# Reading a minibinder's interface with SmrB

The target is the Smr domain of SmrB, a ribosome rescue factor from Escherichia coli. Its binding site covers the face and edge of a β-sheet, along with neighbouring loops and part of a helix. A 93-residue minibinder meets this site with an N-terminal loop and two helices.

Target sequence: LDLHGLTQLQAKQELGALIAACRREHVFCACVMHGHGKHILKQQTPLWLAQHPHVMAFHQAPKEYGGDAALLVLIE

Starting binder: NNYQLGMSEKYLSDDALEIFKAFREFFRHALKHFKEEKNPEQKELARIMAKIILENMEDFIEHNKELTDEDREKAKKMYEEAKKLFEEAEAAQ

Folding the sequences together gives this model.
Amino acid sequence: LDLHGLTQLQAKQELGALIAACRREHVFCACVMHGHGKHILKQQTPLWLAQHPHVMAFHQAPKEYGGDAALLVLIE
Amino acid sequence: NNYQLGMSEKYLSDDALEIFKAFREFFRHALKHFKEEKNPEQKELARIMAKIILENMEDFIEHNKELTDEDREKAKKMYEEAKKLFEEAEAAQ
């Protein structure tokens, strides 16, 4: 899922929709692209994930999966 | 900050050992899906996630200053068990 270019409201909605779809499809690991540098979505995405009831953990993606522009997310 | 494992707020605790136990639960979840997943892309993501969590468990033991000596030894044993399980799962592939 690529969030860059979205408004904060749109990005939060898309993130929630992704997690719901993953749970429906029994996908437990996802990659979320938020953008580089001081981009507001880079700062906001971890906060939204921490608040989500079905997220367990998340971490910066390895370079092959977007590096510091992306998060791997572990879903219940 | 970008190298630290993030976690859902529901796992937060004032007890450092309880935070470590949460990492262990995350590891077990990721490892289970690595072992069971048939889709190769999802299987690889689960493997990567399990490995990242395992590395963060080791880093937590080494650098977390709030663990007592006793709790650090408990965490170390849990980490070694997790590492063995990960290595066995990769070898069975």

The binder's loop runs along the target strand containing Met56, Ala57, Phe58 and His59, forming backbone hydrogen bonds. Its first helix lies over target Phe28, Met56 and Leu74, and its second reaches target Cys29, Pro62 and Tyr65.

Every structure and effect on binding here is a computed estimate, plausible but unmeasured. Each variant makes one or more swaps in the parent sequence, the best design so far, and is compared with it.

## The sheet and its rim

Does M49I give the target a stronger partner than the starting binder?

Result: Yes, a slightly stronger one is predicted, and it becomes the parent sequence. In the binder's second helix, Met49 touches target Ala57, Phe58 and Leu74. Isoleucine keeps Leu74 and trades the others for target Cys29 and Leu72, where its branched shape may fit snugly. Binder Gln42 also gains a hydrogen bond to the target's Cys29 backbone.

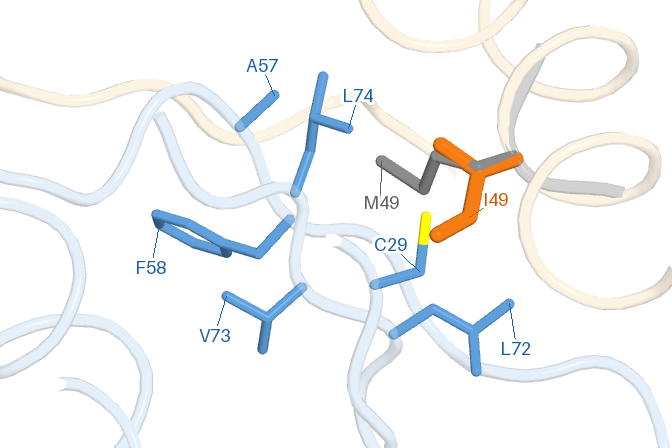
M49I near target Cys29, Leu72 and Leu74, with the old side chain gray, the new one orange and target residues blue. Here and below, any dashes link polar atoms that lie close in one sampled model; some don't hold up in repeat predictions, and the text doesn't count them.

Is E9K+H33K a favourable change for binding?

Result: No, it is predicted to be unfavourable. Binder position 9, in the loop, still meets target Ala50 and Gln51, and position 33, in the first helix, still rests on target Phe28. The contacts do not explain the decline.

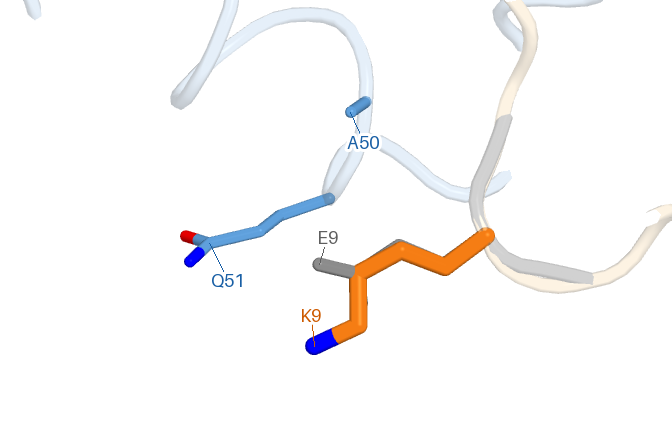
E9K beside target Ala50 and Gln51.

Does K10T+H29I retain, exceed or fall short of the parent's binding?

Result: It falls short in the prediction. Replacing binder Lys10 removes a salt bridge to target Glu76 and a hydrogen bond to the Pro53 backbone. In the first helix, Ile29 keeps target Met56 but loses histidine's contacts with Leu74, Ile75 and Glu76. Either loss could contribute.

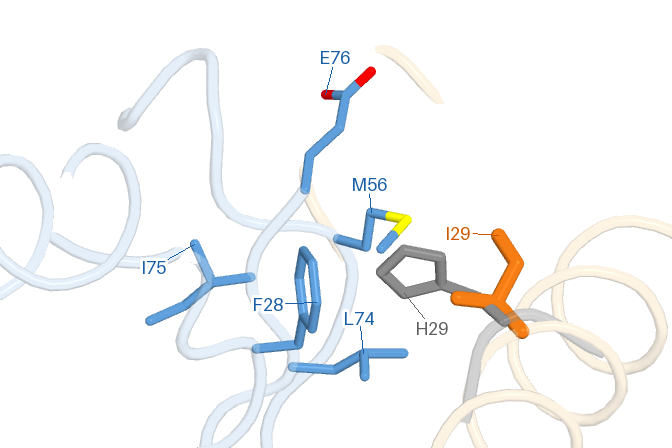
H29I among target Met56, Leu74, Ile75 and Glu76.

Does Y3F+I49M+I52Y gain or lose affinity?

Result: Neither; predicted affinity is about unchanged. In the second helix, Tyr52 keeps isoleucine's contact with target His59 and adds Pro62 and Leu72. Binder Met49 returns to target Ala57 and Phe58, while loop position 3 loses its backbone hydrogen bond to target His59. Gains and losses may cancel.

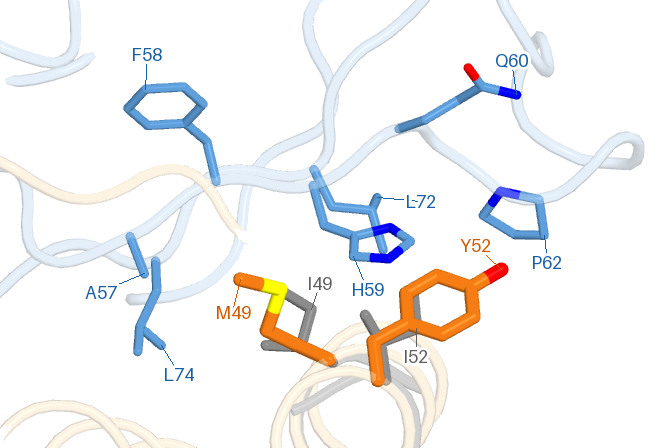
I49M and I52Y with target Ala57, His59, Pro62 and Leu72.

## The binder's loop and first helix

Does N2Y make the binder a stronger partner?

Result: No, an equivalent one is predicted. Binder Asn2 has no lasting contact, whereas tyrosine leans on target Gln60. Packing so near the chain's end may be too loose to matter.

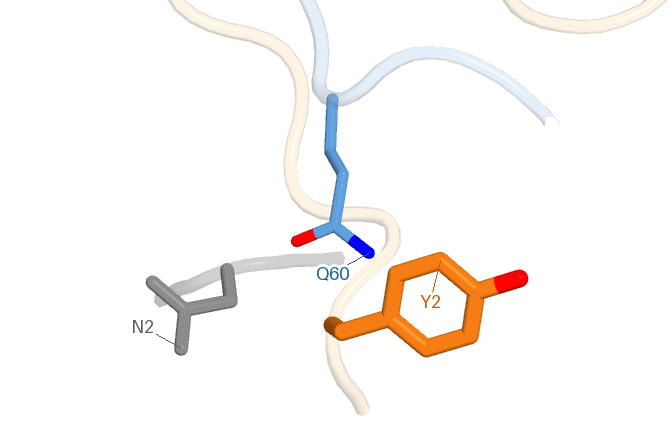
N2Y beside target Gln60.

Would you call S8V a favourable swap?

Result: No, it is strongly unfavourable in the prediction. Valine preserves the loop's backbone pairing with target Met56 and adds packing against Val55 and Met56. However, binder Lys10 and Tyr11 lose hydrogen bonds to target Pro53 and Glu76, respectively. A branched, nonpolar side chain probably distorts a stretch that suits small, polar serine.

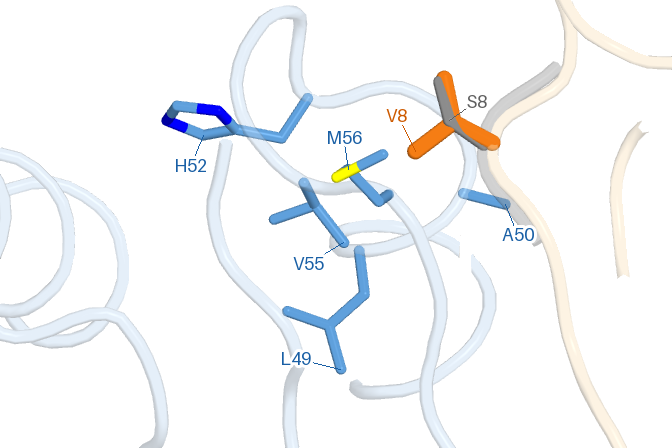
S8V among target Ala50, Val55 and Met56.

Does H29W match, exceed or fall short of the parent's binding?

Result: It roughly matches it, as modelled. Tryptophan keeps histidine's contacts, including the hydrogen bond to the target's Ile75 backbone, plausibly because both rings carry an NH donor. It also reaches target Phe28, without evident benefit.

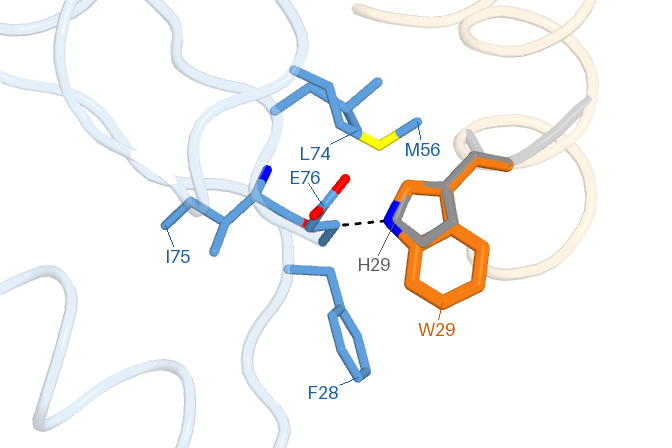
H29W with target Phe28, Met56, Leu74 and Ile75.

Is affinity gained or lost with L5M+F26M?

Result: Predicted affinity is lost. In the loop, Met5 keeps target Ala57 and His59 and adds Phe58. In the first helix, Met26 still touches target Met56 and Ala57. Flexible methionines may hold these surfaces less firmly, and binder Tyr11 loses its hydrogen bond to target Glu76.

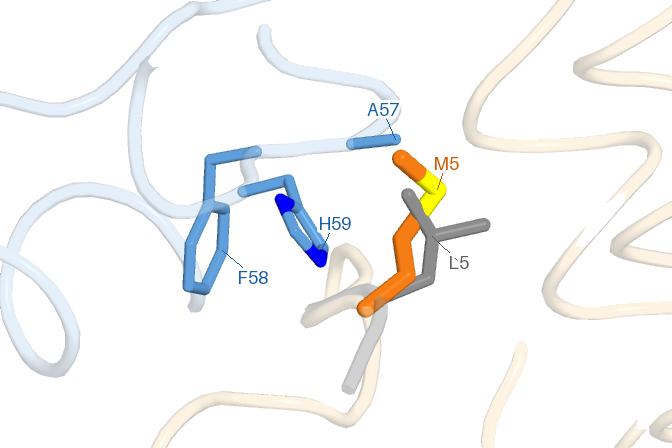
L5M against target Ala57, Phe58 and His59.

## The helices over the sheet

Does A30F+I53L give the target a stronger partner?

Result: No, a far weaker one is predicted. In the parent, Ala30 of the first helix sits against target Leu74, which Ile53 of the second only grazes. The variant cannot be placed reliably on the target. Crowding by phenylalanine is a reasonable guess, though neither swap is tested alone.

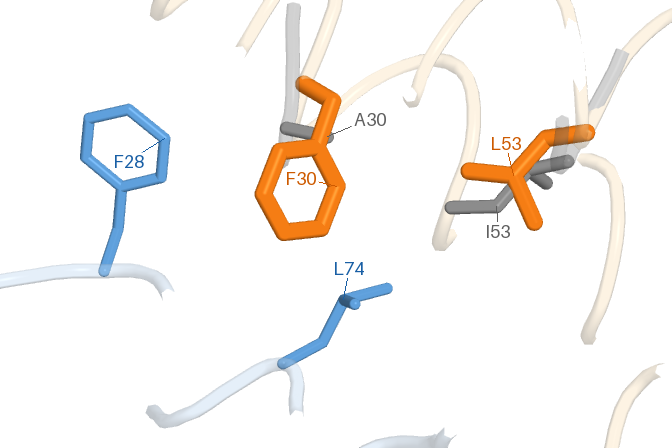
A30F and I53L near target Phe28 and Leu74.

Is E25M+Q42Y favourable for binding?

Result: No, it is predicted to be strongly unfavourable. Binder Glu25 only brushes target Met56, while Gln42, in the second helix, hydrogen bonds to the target's Cys29 backbone. Tyrosine may not fit in glutamine's place, but the variant's position is too uncertain to tell.

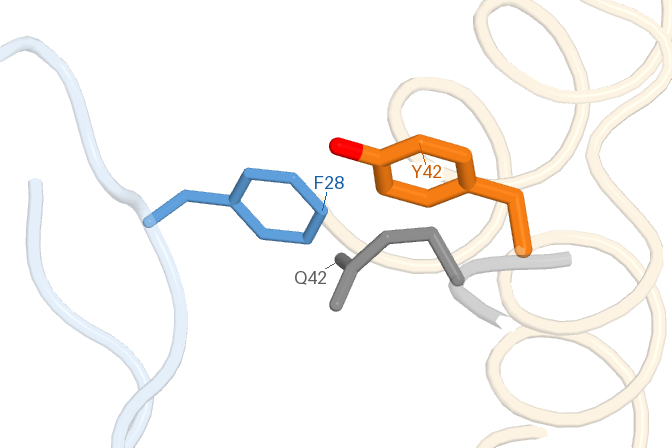
Q42Y near target Phe28, with the old binder laid onto the new pose.

Does E36T+I49M+K65D retain, exceed or fall short of the parent's binding?

Result: It retains about the same computed binding. Binder positions 36 and 65 make no persistent target contact before or after. Binder Met49 keeps target Leu72 and Leu74 and exchanges Cys29 for Val73, suggesting that this patch accepts either hydrophobic side chain.

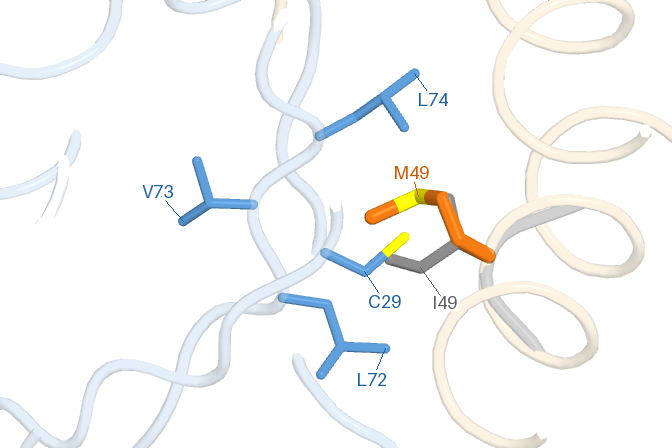
I49M among target Cys29, Leu72, Val73 and Leu74.

## Along the strand edge

Does Y3S+H33M gain or lose affinity?

Result: Neither; expected affinity hardly moves. Binder Ser3 gives up tyrosine's packing against target Gln60 and the backbone hydrogen bond to His59. Binder Met33 takes over histidine's contact with target Phe28. Neither original ring seems essential.

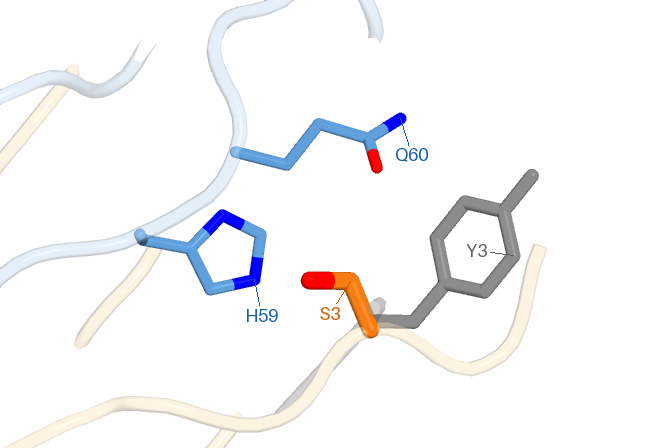
Y3S beside target His59 and Gln60.

Does Q4P+M7L make a stronger partner for the target?

Result: No, a weaker one is predicted. Both loop positions merely skim the target, before and after. Proline restricts the backbone and might reshape the loop, whose tip does make new contacts, but the cause remains unclear.

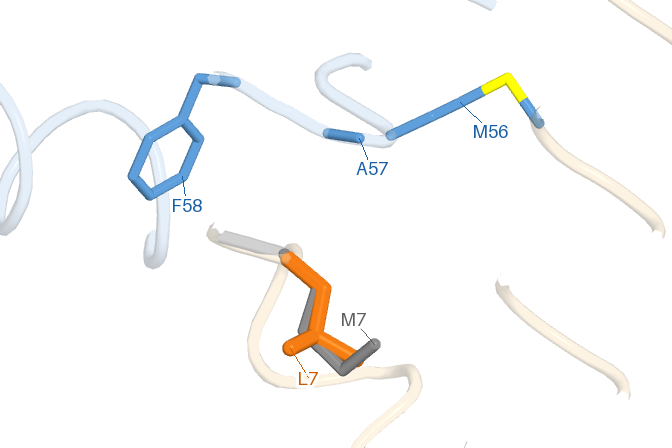
M7L near target Met56, Ala57 and Phe58.

Is Q4N+K10S+I53V a favourable change?

Result: It is predicted to be neutral. Binder positions 4 and 53 have little contact either way. Serine at position 10 loses lysine's links to target Pro53 and Glu76, so the salt bridge appears dispensable here. Its loss alone therefore may not explain K10T+H29I.

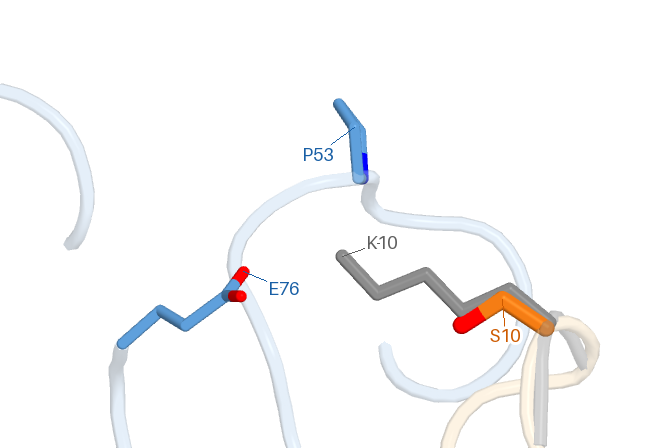
K10S with target Pro53 and Glu76.

## Around target Phe28, Cys29 and Leu74

Does E9K+H29F+A46L retain, exceed or fall short of the parent's binding?

Result: It exceeds it in the prediction and becomes the parent sequence. Binder Phe29 loses histidine's hydrogen bond but extends its packing to target Phe28 and Ile75. In the second helix, Ala46 scarcely reaches target Cys29, whereas leucine lies against both Phe28 and Cys29. Binder Lys9 keeps the backbone bond to target Ala50. Fuller burial of the nonpolar patch may explain the gain, though no swap is isolated.

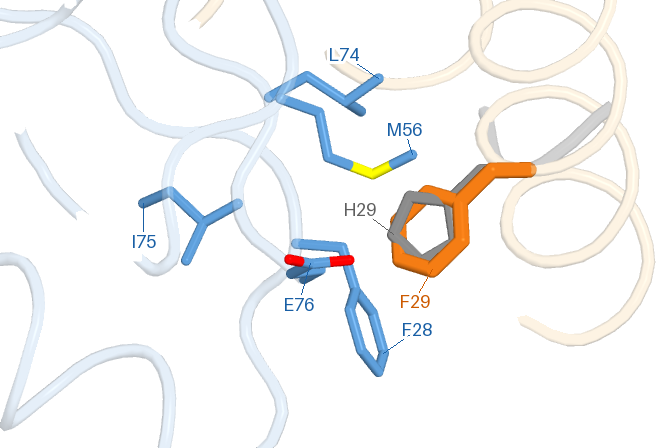
H29F among target Phe28, Met56, Leu74 and Ile75.

Does Y3K+I49M gain or lose affinity?

Result: It gains slightly in predicted affinity and becomes the parent sequence. Binder Lys3 makes a backbone hydrogen bond to target His59, which tyrosine only grazes in the preceding parent. Binder Met49 keeps target Cys29, Leu72 and Leu74 and adds Ala57 and Phe58. Since isoleucine was slightly preferred earlier, either Lys3 or the changed surroundings may tip the balance.

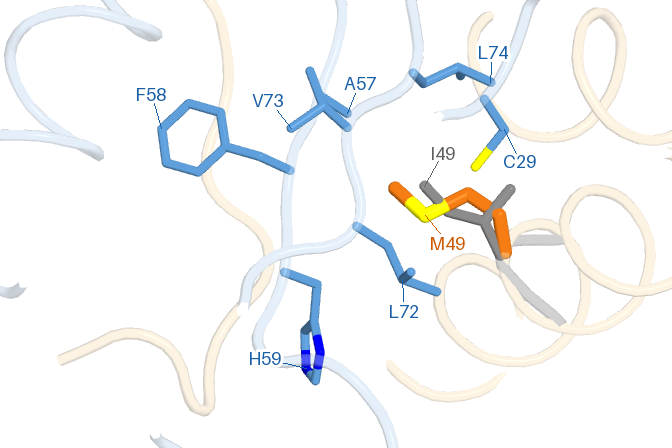
I49M with target Cys29, Ala57, Phe58, Leu72 and Leu74.

Does K9Q+A30W+L45W give the target a stronger partner?

Result: No, a much weaker one is predicted. Binder Gln9 keeps its backbone bond, and Trp45, in the second helix, adds target Ala30, Cys31 and Leu72 to leucine's contacts. But binder position 30 loses target Leu74, and binder Asn2 releases target Gln60 and Leu71. As with A30F, a large ring may not fit where alanine sits.

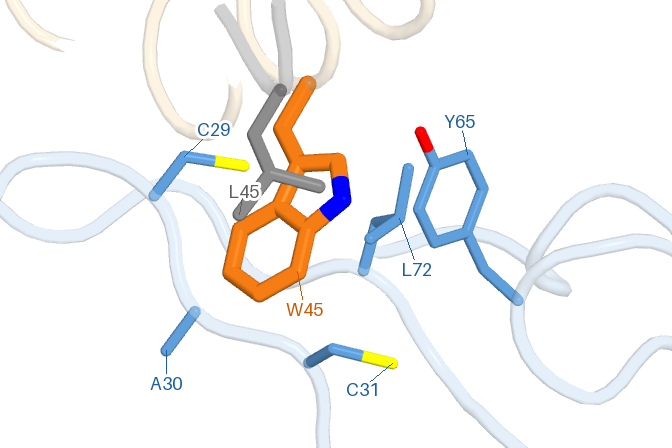
L45W against target Cys29, Cys31, Tyr65 and Leu72.

Is F29K a favourable swap?

Result: It is neutral in the prediction. Lysine keeps target Met56 while giving up Phe28, Leu74, Ile75 and Glu76. A regained hydrogen bond from binder Tyr11 to target Glu76 may compensate. This tolerance cautions against crediting the earlier gain to binder Phe29 alone.

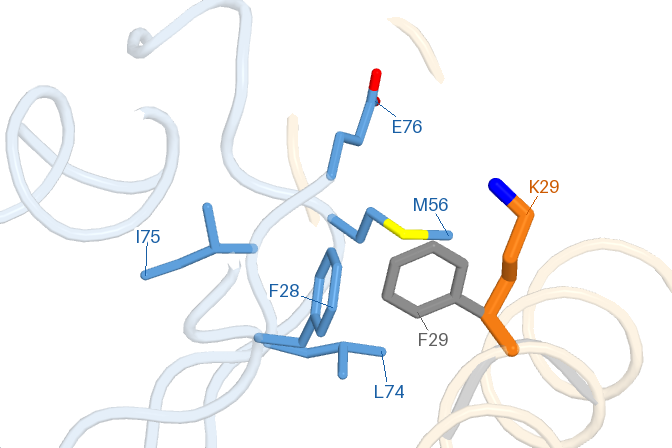
F29K near target Phe28, Met56 and Glu76.

Does F26V+L45Y retain, exceed or fall short of the parent's binding?

Result: It retains it, as modelled. Binder Val26 keeps target Met56 but loses Ala57, while binder Tyr45 keeps target Cys29 and Tyr65 and adds Cys31 and Leu72. Broader packing by one helix may offset reduced packing by the other.

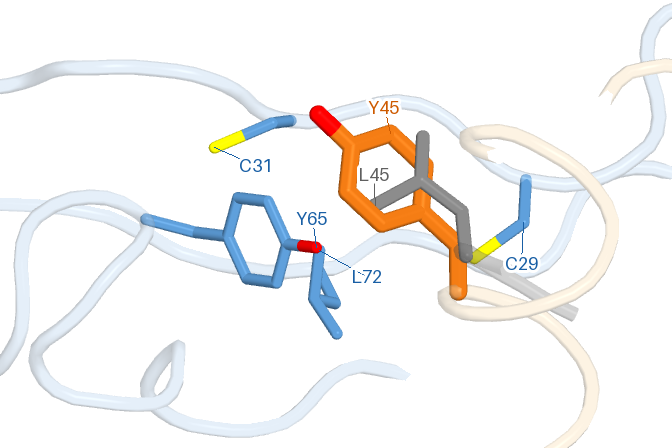
L45Y among target Cys29, Cys31, Tyr65 and Leu72.

## The whole interface

The best design is the Y3K+I49M variant, predicted to bind far better than the start. It differs from the start by Y3K+E9K+H29F+A46L, since position 49 has returned to methionine.

Final binder: NNKQLGMSKKYLSDDALEIFKAFREFFRFALKHFKEEKNPEQKELLRIMAKIILENMEDFIEHNKELTDEDREKAKKMYEEAKKLFEEAEAAQ

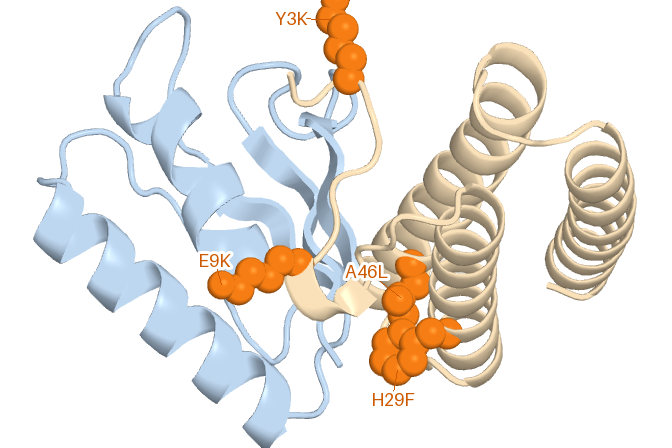
The final complex, with the target pale blue, the binder pale orange and side chains that differ from the start as orange spheres.

The predictions favor a binder whose loop pairs with the target's backbone: binder Asn2 with target Gln60, Gly6 with Phe58, Ser8 with Met56, and Lys9 with Ala50. Small, polar serine is much preferred to valine at binder position 8, while the salt bridge from position 10 appears optional.

Over the sheet, they favor hydrophobic side chains sized to the available space. The best design sets binder Leu46 against target Phe28 and Cys29, Leu45 and Ile48 against target Tyr65, and a small Ala30 against target Leu74. Either methionine or isoleucine serves at binder position 49. Position 29 packs broadly when aromatic but also tolerates lysine.

The predictions argue against valine at binder position 8 and, less directly because the swaps come in combinations, against large rings at position 30. The pairs E25M+Q42Y, L5M+F26M, Q4P+M7L, K10T+H29I and E9K+H33K are also disfavored. Added contact alone is a poor guide: what the predictions seem to favor is packing that fills space while leaving the loop and both helices seated.